# Reading a minibinder interface on profilin

A tyrosine on the C-terminal helix of profilin offers a binder both an aromatic ring to lie against and a hydroxyl for hydrogen bonding. Here a 65-residue helical minibinder covers that tyrosine and the neighboring N-terminal helix. None of these binders has been made or assayed, and all structures and binding effects are predictions.

Profilin sequence: MSWDSYISSLTQSEWVDDAVILGATPGQESIWASAPGGWLSGVTAAEVKAILNTDRGKLFCNGVTLAGKRCTVVRDALFVDGQFTMDVKMKTSEKEPDPFSLTIGKSISALIIAKGVKDAHGGKVNPPVFDMALYLRKMNM

Starting binder sequence: SPERDEEALLPAPDEAFEFLGGGRSPEEARRIIRRLRRDAEKVKKSDKTLYRFAKRLAARVEAAL

This is the structural model for those sequences.
Amino acid sequence: MSWDSYISSLTQSEWVDDAVILGATPGQESIWASAPGGWLSGVTAAEVKAILNTDRGKLFCNGVTLAGKRCTVVRDALFVDGQFTMDVKMKTSEKEPDPFSLTIGKSISALIIAKGVKDAHGGKVNPPVFDMALYLRKMNM
Amino acid sequence: SPERDEEALLPAPDEAFEFLGGGRSPEEARRIIRRLRRDAEKVKKSDKTLYRFAKRLAARVEAAL
Repeated sequence: MSWDSYISSLTQSEWVDDAVILGATPGQESIWASAPGGWLSGVTAAEVKAILNTDRGKLFCNGVTLAGKRCTVVRDALFVDGQFTMDVKMKTSEKEPDPFSLTIGKSISALIIAKGVKDAHGGKVNPPVFDMALYLRKMNM
Repeated sequence: SPERDEEALLPAPDEAFEFLGGGRSPEEARRIIRRLRRDAEKVKKSDKTLYRFAKRLAARVEAAL
């Protein structure tokens, strides 16, 4: 099983058009796999480090950034046992007018991030990410 | 036993993710679904989270056929 197969299983959803899996271990925040043609492959180690910050309240105030794209935090349970996901929405601008929904999931070693298609409700993007993170945790990954 | 529940599901969840990603045939998918559902029953009483995961994954594979 390759990490590319995990990515493809996420983008198989009609609601998901981009995804990335990357290291969540300090000093090892590199990309493991990403969807062809998407922009989530541009997520940086600095952005991962910010997402993993222990001061969760600051994320609600400041938002998070993914591949240079600013997002608001809709729901944060990234460190909540039995959940381990965070839902965000892209801020709009003249250049990027669509408020895309994204879900970030955390396993022991990885972050899984999926981006919804235009007009996808966050509730359509979250479930496949939640399940993949849950599975990887059960496998001690 | 509870400490072996994740092993009771292997390799079916990885095979399911492969099918969803386009790496396996529809005939293999039906076998994966049967395996997931059978193996889910092995953990139903010891790990309800894993049971529900296996059931959701089987349903997702079935919907993709």

The tyrosine is profilin Tyr135. Pro13, Asp14 and Phe17 meet it from binder helix 1, and Phe53 from binder helix 3. Throughout, target residues are labeled as profilin's, and all others belong to the binder. Each candidate is built from, and compared with, the best design so far.

## Helix 3 and the edges of the site

Candidate 1, p.Leu50Ala/p.Arg60Met, is predicted to be strongly deleterious. In the starting design, Leu50 rests against profilin Lys138, while Arg60 hydrogen-bonds to profilin Gln12 and the backbone of profilin Ser9. Alanine has less reach, and methionine cannot donate those bonds, so either loss could matter. The variant cannot be placed reliably on the target, leaving its new contacts unknown.

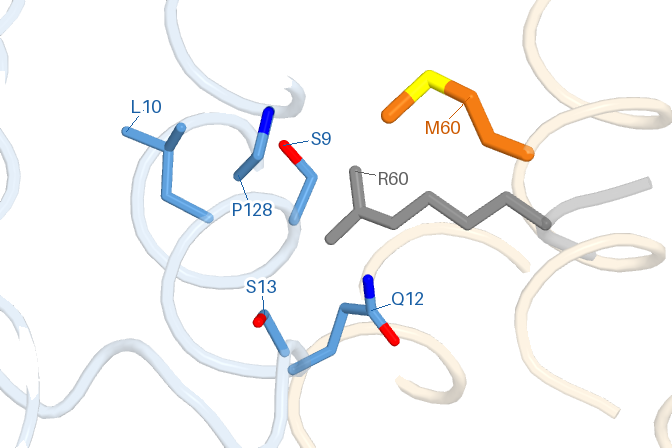
Binder p.Arg60Met is shown near profilin Ser9, Gln12 and Pro128, with the old side chain gray, the new one orange and target residues blue. Only one of the repeated predictions is pictured each time, with dashes for its possible hydrogen bonds; the text follows the consensus of the predictions, so the two can differ.

## Helix 1 and the target's tyrosines

With candidate 2, p.Pro13Ile/p.Asp14His/p.Thr49Ala, the modelled interface deteriorates. Ile13 keeps proline's contact with profilin Tyr135. His14 retains aspartate's hydrogen bond to that tyrosine, but loses the packing against it and the bond to profilin Tyr6. Ala49 only grazes profilin Leu134, where threonine sits closely, and Phe17 loses contact with profilin Tyr6. New contacts from Glu6 and Leu10 to profilin Lys138 apparently do not compensate.

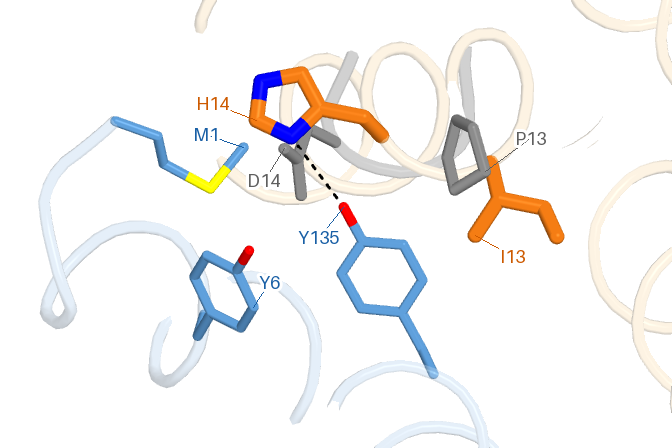
Binder p.Asp14His/p.Pro13Ile appears beside profilin Met1, Tyr6 and Tyr135.

Candidate 3, p.Asp14His/p.Arg38Glu/p.Lys45Arg, is favored by the calculation and becomes the best design so far. His14 now lies against profilin Tyr6 and hydrogen-bonds to it, giving up aspartate's contacts with profilin Met1 and Tyr135. Positions 38 and 45, on helix 2, make no persistent target contact before or after, and Glu6 and Glu18 lose packing. The contacts do not readily explain the gain. All three substitutions carry forward.

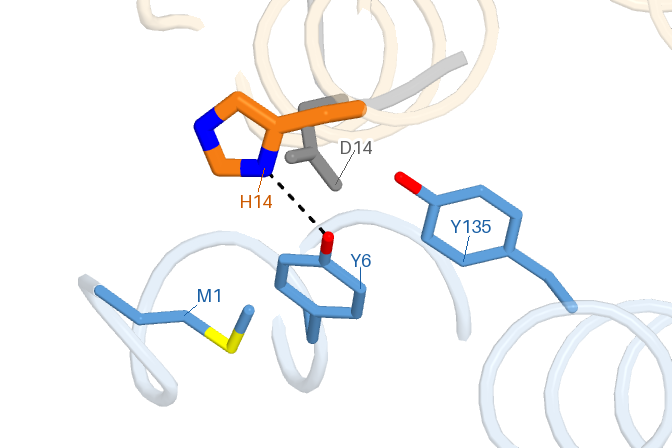
Binder p.Asp14His is drawn with profilin Met1, Tyr6 and Tyr135.

Candidate 4, p.Leu10Tyr/p.Phe17His/p.Glu18Thr, is a much poorer predicted binder, with no dependable bound model. Beforehand, Phe17 nestles among profilin Tyr6, Ser9, Met132 and Tyr135, and the Leu10 side chain meets profilin Met139. More polar rings may suit these largely nonpolar surroundings badly. Glu18 only brushes profilin Ser5, making it a weaker suspect.

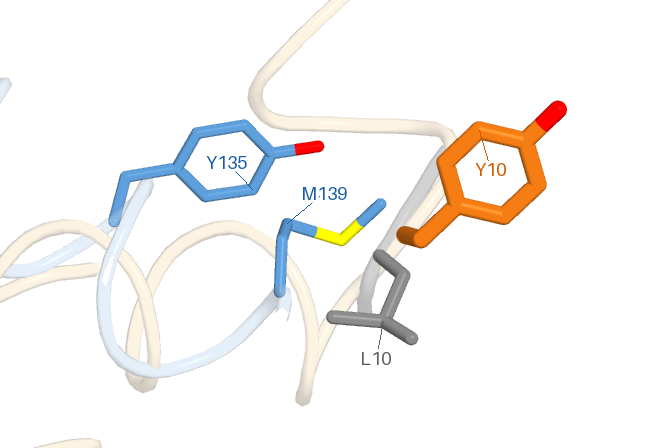
Binder p.Leu10Tyr is overlaid on the earlier pose, near profilin Tyr135 and Met139.

Candidate 5, p.His14Met/p.Phe17Val/p.Arg56His, is strongly disfavored. Its placement is uncertain, but the old contacts suggest reasons. Methionine cannot reproduce histidine's hydrogen bond to profilin Tyr6, valine fills less space than phenylalanine, and a short, mostly neutral histidine is unlikely to preserve the salt bridge from Arg56 to profilin Asp131.

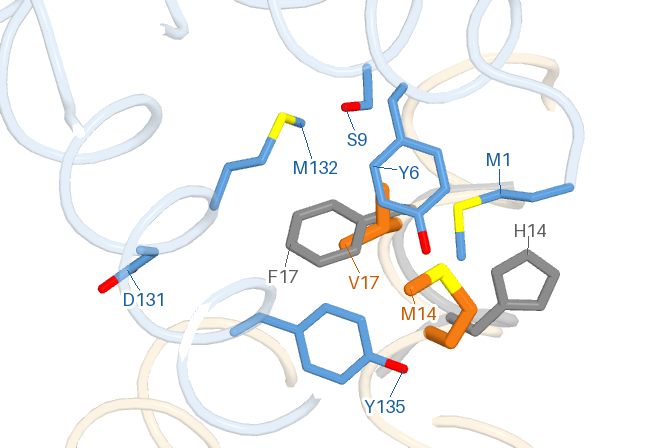
Binder p.Phe17Val/p.His14Met is set on the earlier pose among profilin Tyr6, Met132 and Tyr135.

For candidate 6, p.Phe17His/p.Glu18Asp/p.Phe53Tyr, the modelled interface deteriorates sharply, and no trustworthy arrangement emerges. Phe53 ordinarily lies across profilin Asp131, Leu134 and Tyr135. Both phenylalanines flanking the central tyrosine thus become more polar, which probably matters more than shortening the peripheral Glu18.

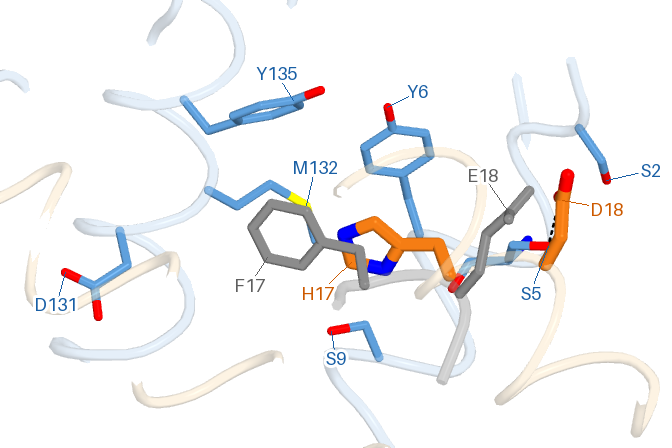
Binder p.Phe17His/p.Glu18Asp is shown with profilin Ser5, Tyr6, Ser9, Met132 and Tyr135.

## The end of helix 1 and its neighbors

Candidate 7, p.His14Tyr/p.Leu20Thr, is predicted to be highly deleterious. It lacks a reliable binding geometry even with Phe17 intact. Tyrosine may be too long to take over histidine's bond to profilin Tyr6. Threonine may fall short of profilin Ser9, which Leu20 reaches, and it is also a poorer helix former.

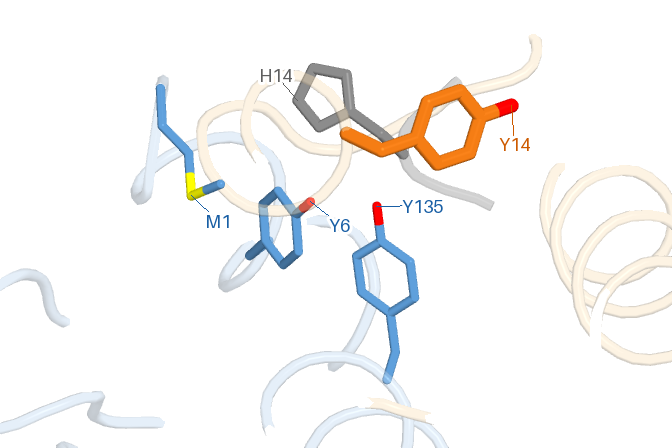
Binder p.His14Tyr is superimposed on the earlier pose beside profilin Met1, Tyr6 and Tyr135.

Candidate 8 carries p.Leu10Val/p.Phe17Ile/p.Leu20Trp and is heavily disfavored by the calculation. All the replacements are hydrophobic, yet the binder finds no convincing position, suggesting that shape matters too. Valine shortens the reach toward profilin Met139, isoleucine removes the flat ring between the target's tyrosines, and tryptophan adds bulk beside profilin Ser9.

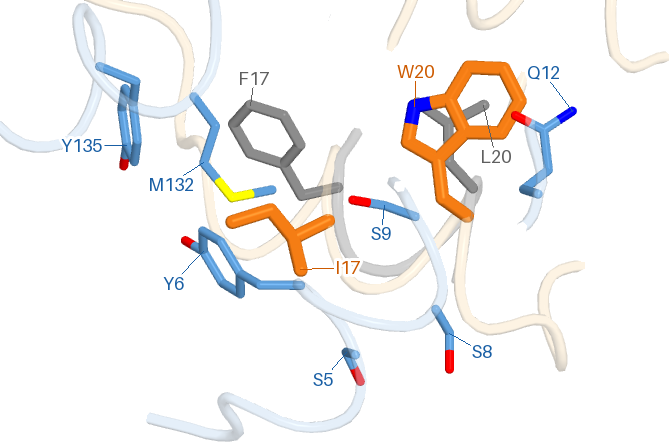
Binder p.Phe17Ile/p.Leu20Trp is mapped onto the earlier pose near profilin Tyr6, Ser9, Gln12 and Tyr135.

In candidate 9, p.Gly21Gln/p.Arg56Gly gives a far poorer predicted binder whose contacts cannot be assigned. Gly21 skims profilin Ser5, Ser8 and Ser9, so glutamine may lack room. Glycine at position 56 removes the charge that pairs with profilin Asp131 and may also loosen helix 3.

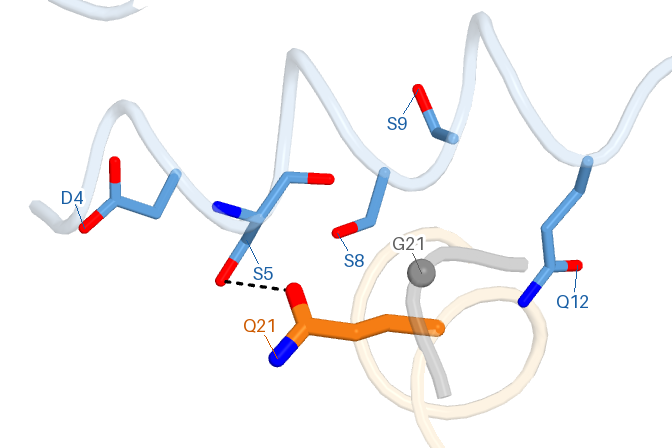
Binder p.Gly21Gln faces profilin Ser5, Ser8 and Ser9.

## Helices 1 and 3 across the site

Candidate 10, p.Phe17Lys/p.Leu50Glu/p.Phe53Trp, is predicted to be severely deleterious. Glu50 might in principle pair with profilin Lys138, which Leu50 only grazes in the best design so far, but no credible complex supports this. Burying lysine in place of Phe17 is probably costly, and tryptophan may crowd the target's C-terminal helix.

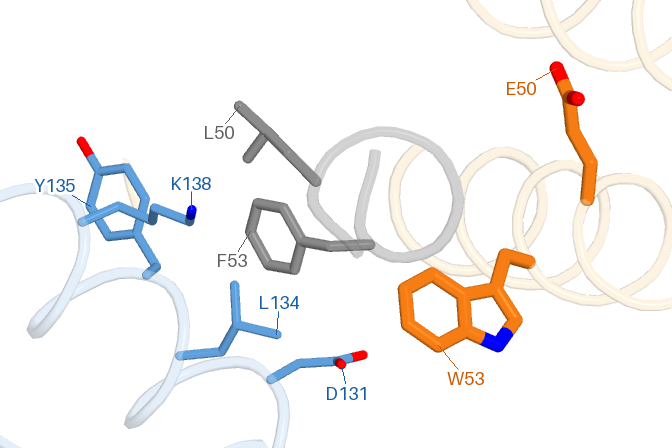
Binder p.Phe53Trp/p.Leu50Glu is overlaid on the earlier pose against profilin Asp131, Leu134, Tyr135 and Lys138.

With p.His14Trp/p.Leu20Gln/p.Gly21Leu, candidate 11 is strongly disfavored and has no settled placement. Tryptophan enlarges the residue beside profilin Tyr6, glutamine makes the contact with profilin Ser9 polar, and leucine occupies the narrow gap over glycine. Together they may push helix 1 away.

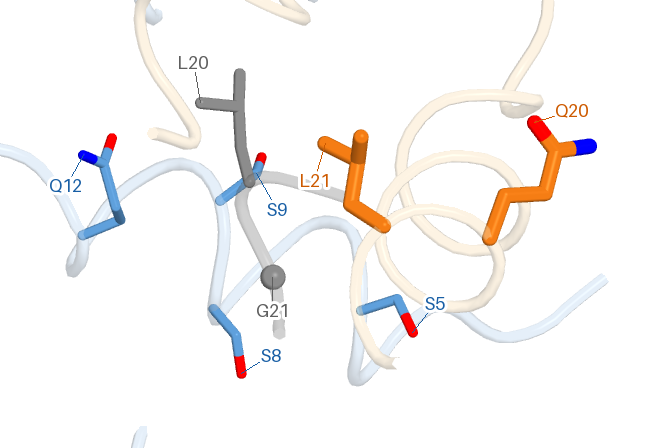
Binder p.Leu20Gln/p.Gly21Leu is placed on the earlier pose by profilin Ser5, Ser8, Ser9 and Gln12.

Candidate 12, p.Phe17Asp/p.Leu20Arg/p.Phe53Tyr, is a much poorer predicted binder, again without a usable bound model. Charges replace the nonpolar side chains at positions 17 and 20. Stripping water from aspartate beside profilin Met132 is likely to be especially expensive, so the result says little about Tyr53.

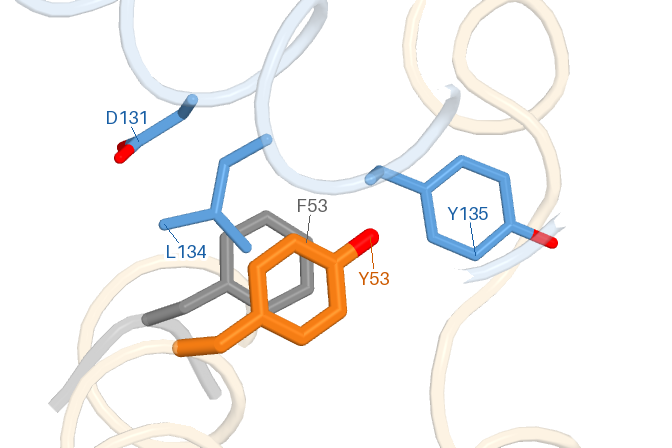
Binder p.Phe53Tyr is drawn on the earlier pose with profilin Asp131, Leu134 and Tyr135.

Candidate 13 combines p.Phe17Ser/p.Gly21Asn/p.Phe53Tyr, and the modelled interface deteriorates greatly. The new geometry is unresolved, but serine would leave the space of Phe17 mostly empty, while asparagine could crowd the target's serines. Tyr53 again accompanies the loss of Phe17 and cannot be judged separately.

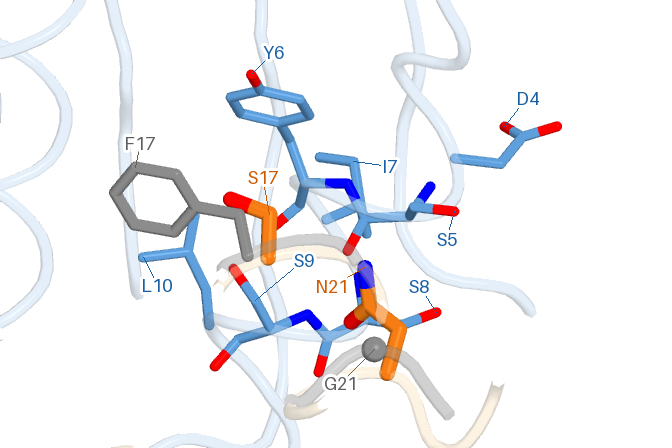
Binder p.Phe17Ser/p.Gly21Asn is superimposed on the earlier pose along profilin Ser5, Tyr6, Ser8 and Ser9.

Candidate 14, p.Leu20Asn/p.Leu50Asp/p.Ala64His, is predicted to be strongly deleterious and cannot be positioned with confidence. The original contacts look modest: Leu20 leans on profilin Ser9, while Leu50 and Ala64 just reach profilin Lys138 and Gln12, respectively. Replacing both leucines with short polar residues may weaken the binder's own helices as well as its interface.

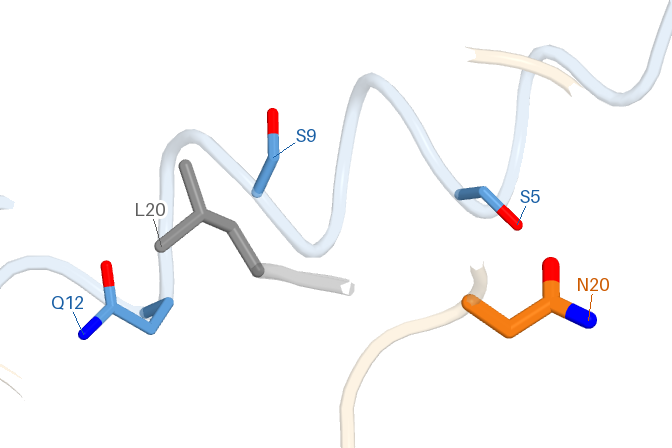
Binder p.Leu20Asn is set on the earlier pose near profilin Ser5, Ser9 and Gln12.

Candidate 15, p.Arg24Gly/p.Phe53Ser, is predicted to be beneficial and becomes the best design so far. Ser53 trades phenylalanine's broad packing for a hydrogen bond to profilin Asp131. Meanwhile His14 gains contact with profilin Tyr135, Thr49 with profilin Phe130, and Arg56 with profilin Pro127. A smaller side chain may let helix 3 settle more closely. Loop position 24 has no lasting target contact in either form, but glycine could help the turn, and both substitutions are kept.

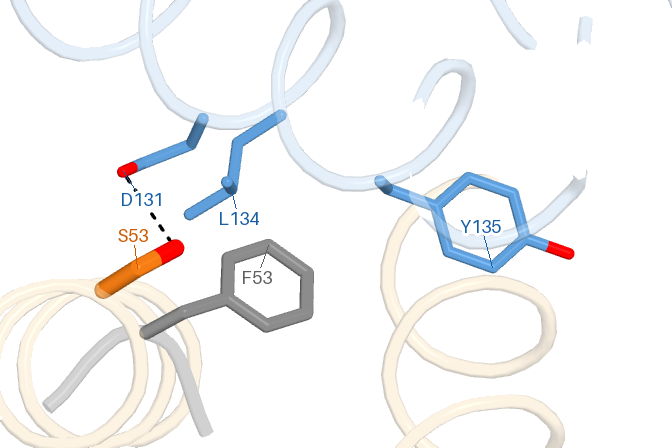
Binder p.Phe53Ser appears opposite profilin Asp131, Leu134 and Tyr135.

## The flanks of the interface

In candidate 16, p.Glu6Ala/p.Leu20Gln/p.Leu57Ile is heavily disfavored, leaving no reliable complex. Alanine removes the salt bridge that Glu6 now makes with profilin Lys138, and glutamine again replaces the leucine against profilin Ser9. Weakening both ends of helix 1 is a plausible cause. Leu57 has only glancing contact with profilin Asp131, though isoleucine could disturb the binder's fold.

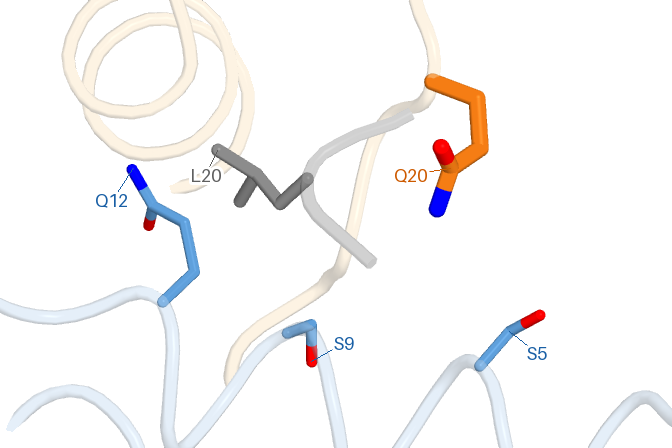
Binder p.Leu20Gln is mapped onto the earlier pose beside profilin Ser5, Ser9 and Gln12.

With candidate 17, p.Pro13Ile/p.Gly21Ala/p.Ala54Gly, the modelled interface improves, and all three substitutions enter the best design so far. Ala21 fits against profilin Ser5 and Ser9, which glycine only skims, suggesting room for a methyl group. Ile13 keeps the contact with profilin Tyr135, and position 54 still makes no consistent target contact. His14 and Phe17 leave profilin Tyr6, the former gaining a hydrogen bond to profilin Tyr135 and the latter a contact with profilin Met1. Glu6 adds packing against profilin Lys138. Replacing proline and glycine may also steady helix 1, but no single substitution can be credited.

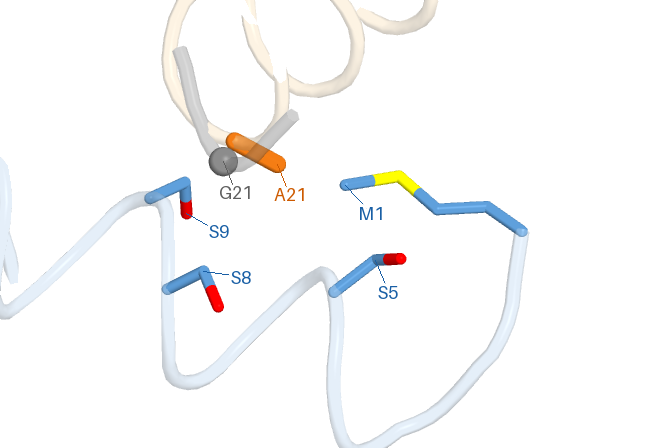
Binder p.Gly21Ala is shown with profilin Met1, Ser5, Ser8 and Ser9.

Candidate 18, p.Glu18Ile/p.Thr49Leu/p.Ser53Ala, is predicted to be neutral and is not carried forward. Ile18 touches profilin Met1 as glutamate does, while Leu49 retains profilin Phe130 and also reaches profilin Gly82. Ala53 rests against profilin Asp131 without serine's hydrogen bond. Small size may therefore matter more than that bond, unless the other substitutions offset its loss.

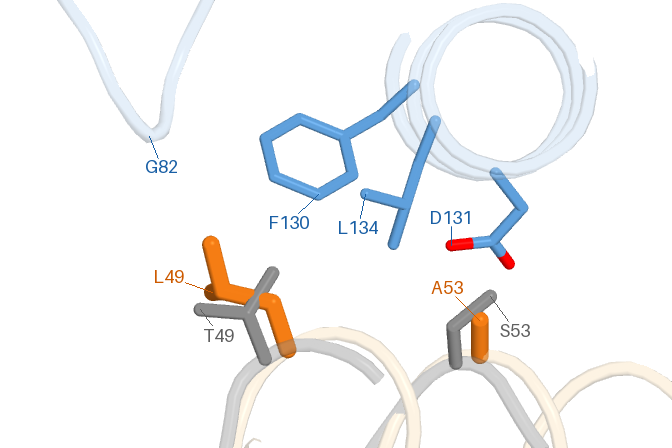
Binder p.Thr49Leu/p.Ser53Ala is drawn with profilin Gly82, Phe130, Asp131 and Leu134.

## The whole interface

Candidate 17 is the best design overall and a far better predicted binder than the start. It carries p.Pro13Ile/p.Asp14His/p.Gly21Ala/p.Arg24Gly/p.Arg38Glu/p.Lys45Arg/p.Phe53Ser/p.Ala54Gly.

Final binder sequence: SPERDEEALLPAIHEAFEFLAGGGSPEEARRIIRRLREDAEKVKRSDKTLYRSGKRLAARVEAAL

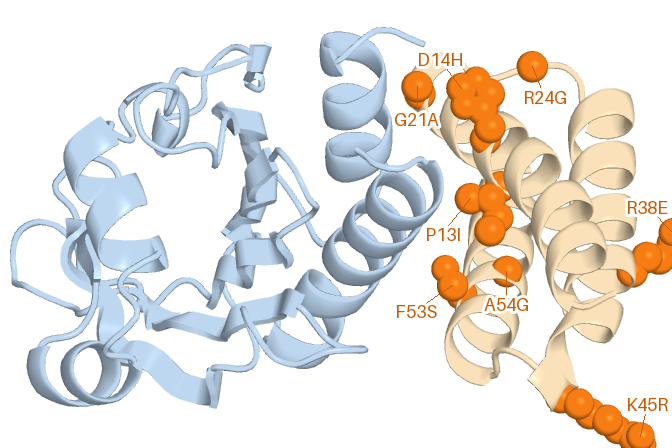
The final complex shows profilin in pale blue and the binder in pale orange, with side chains that differ from the start as orange spheres.

Because substitutions always come in groups, the preference at each position is an inference. At the center, the predictions favor surrounding profilin Tyr135 with nonpolar Leu10, Ile13 and Phe17, plus a hydrogen-bonding His14. Toward profilin Ser9, they favor Leu20 next to a small residue such as Ala21. On helix 3, they favor a small side chain at position 53, opposite profilin Asp131, and accept threonine or leucine at position 49. Leu50 covers profilin Leu134 and Lys138.

Around this core, the favored design keeps complementary polar groups: Glu6 and Asp47 pair with profilin Lys138, Arg56 pairs with profilin Asp131, and Arg60 hydrogen-bonds to profilin Gln12 and the backbone of profilin Ser9. The predictions disfavor combinations that replace Phe17 or Leu20, remove the charges at positions 6, 56 or 60, put an acid at position 50, or go larger than histidine at position 14 or alanine at position 21.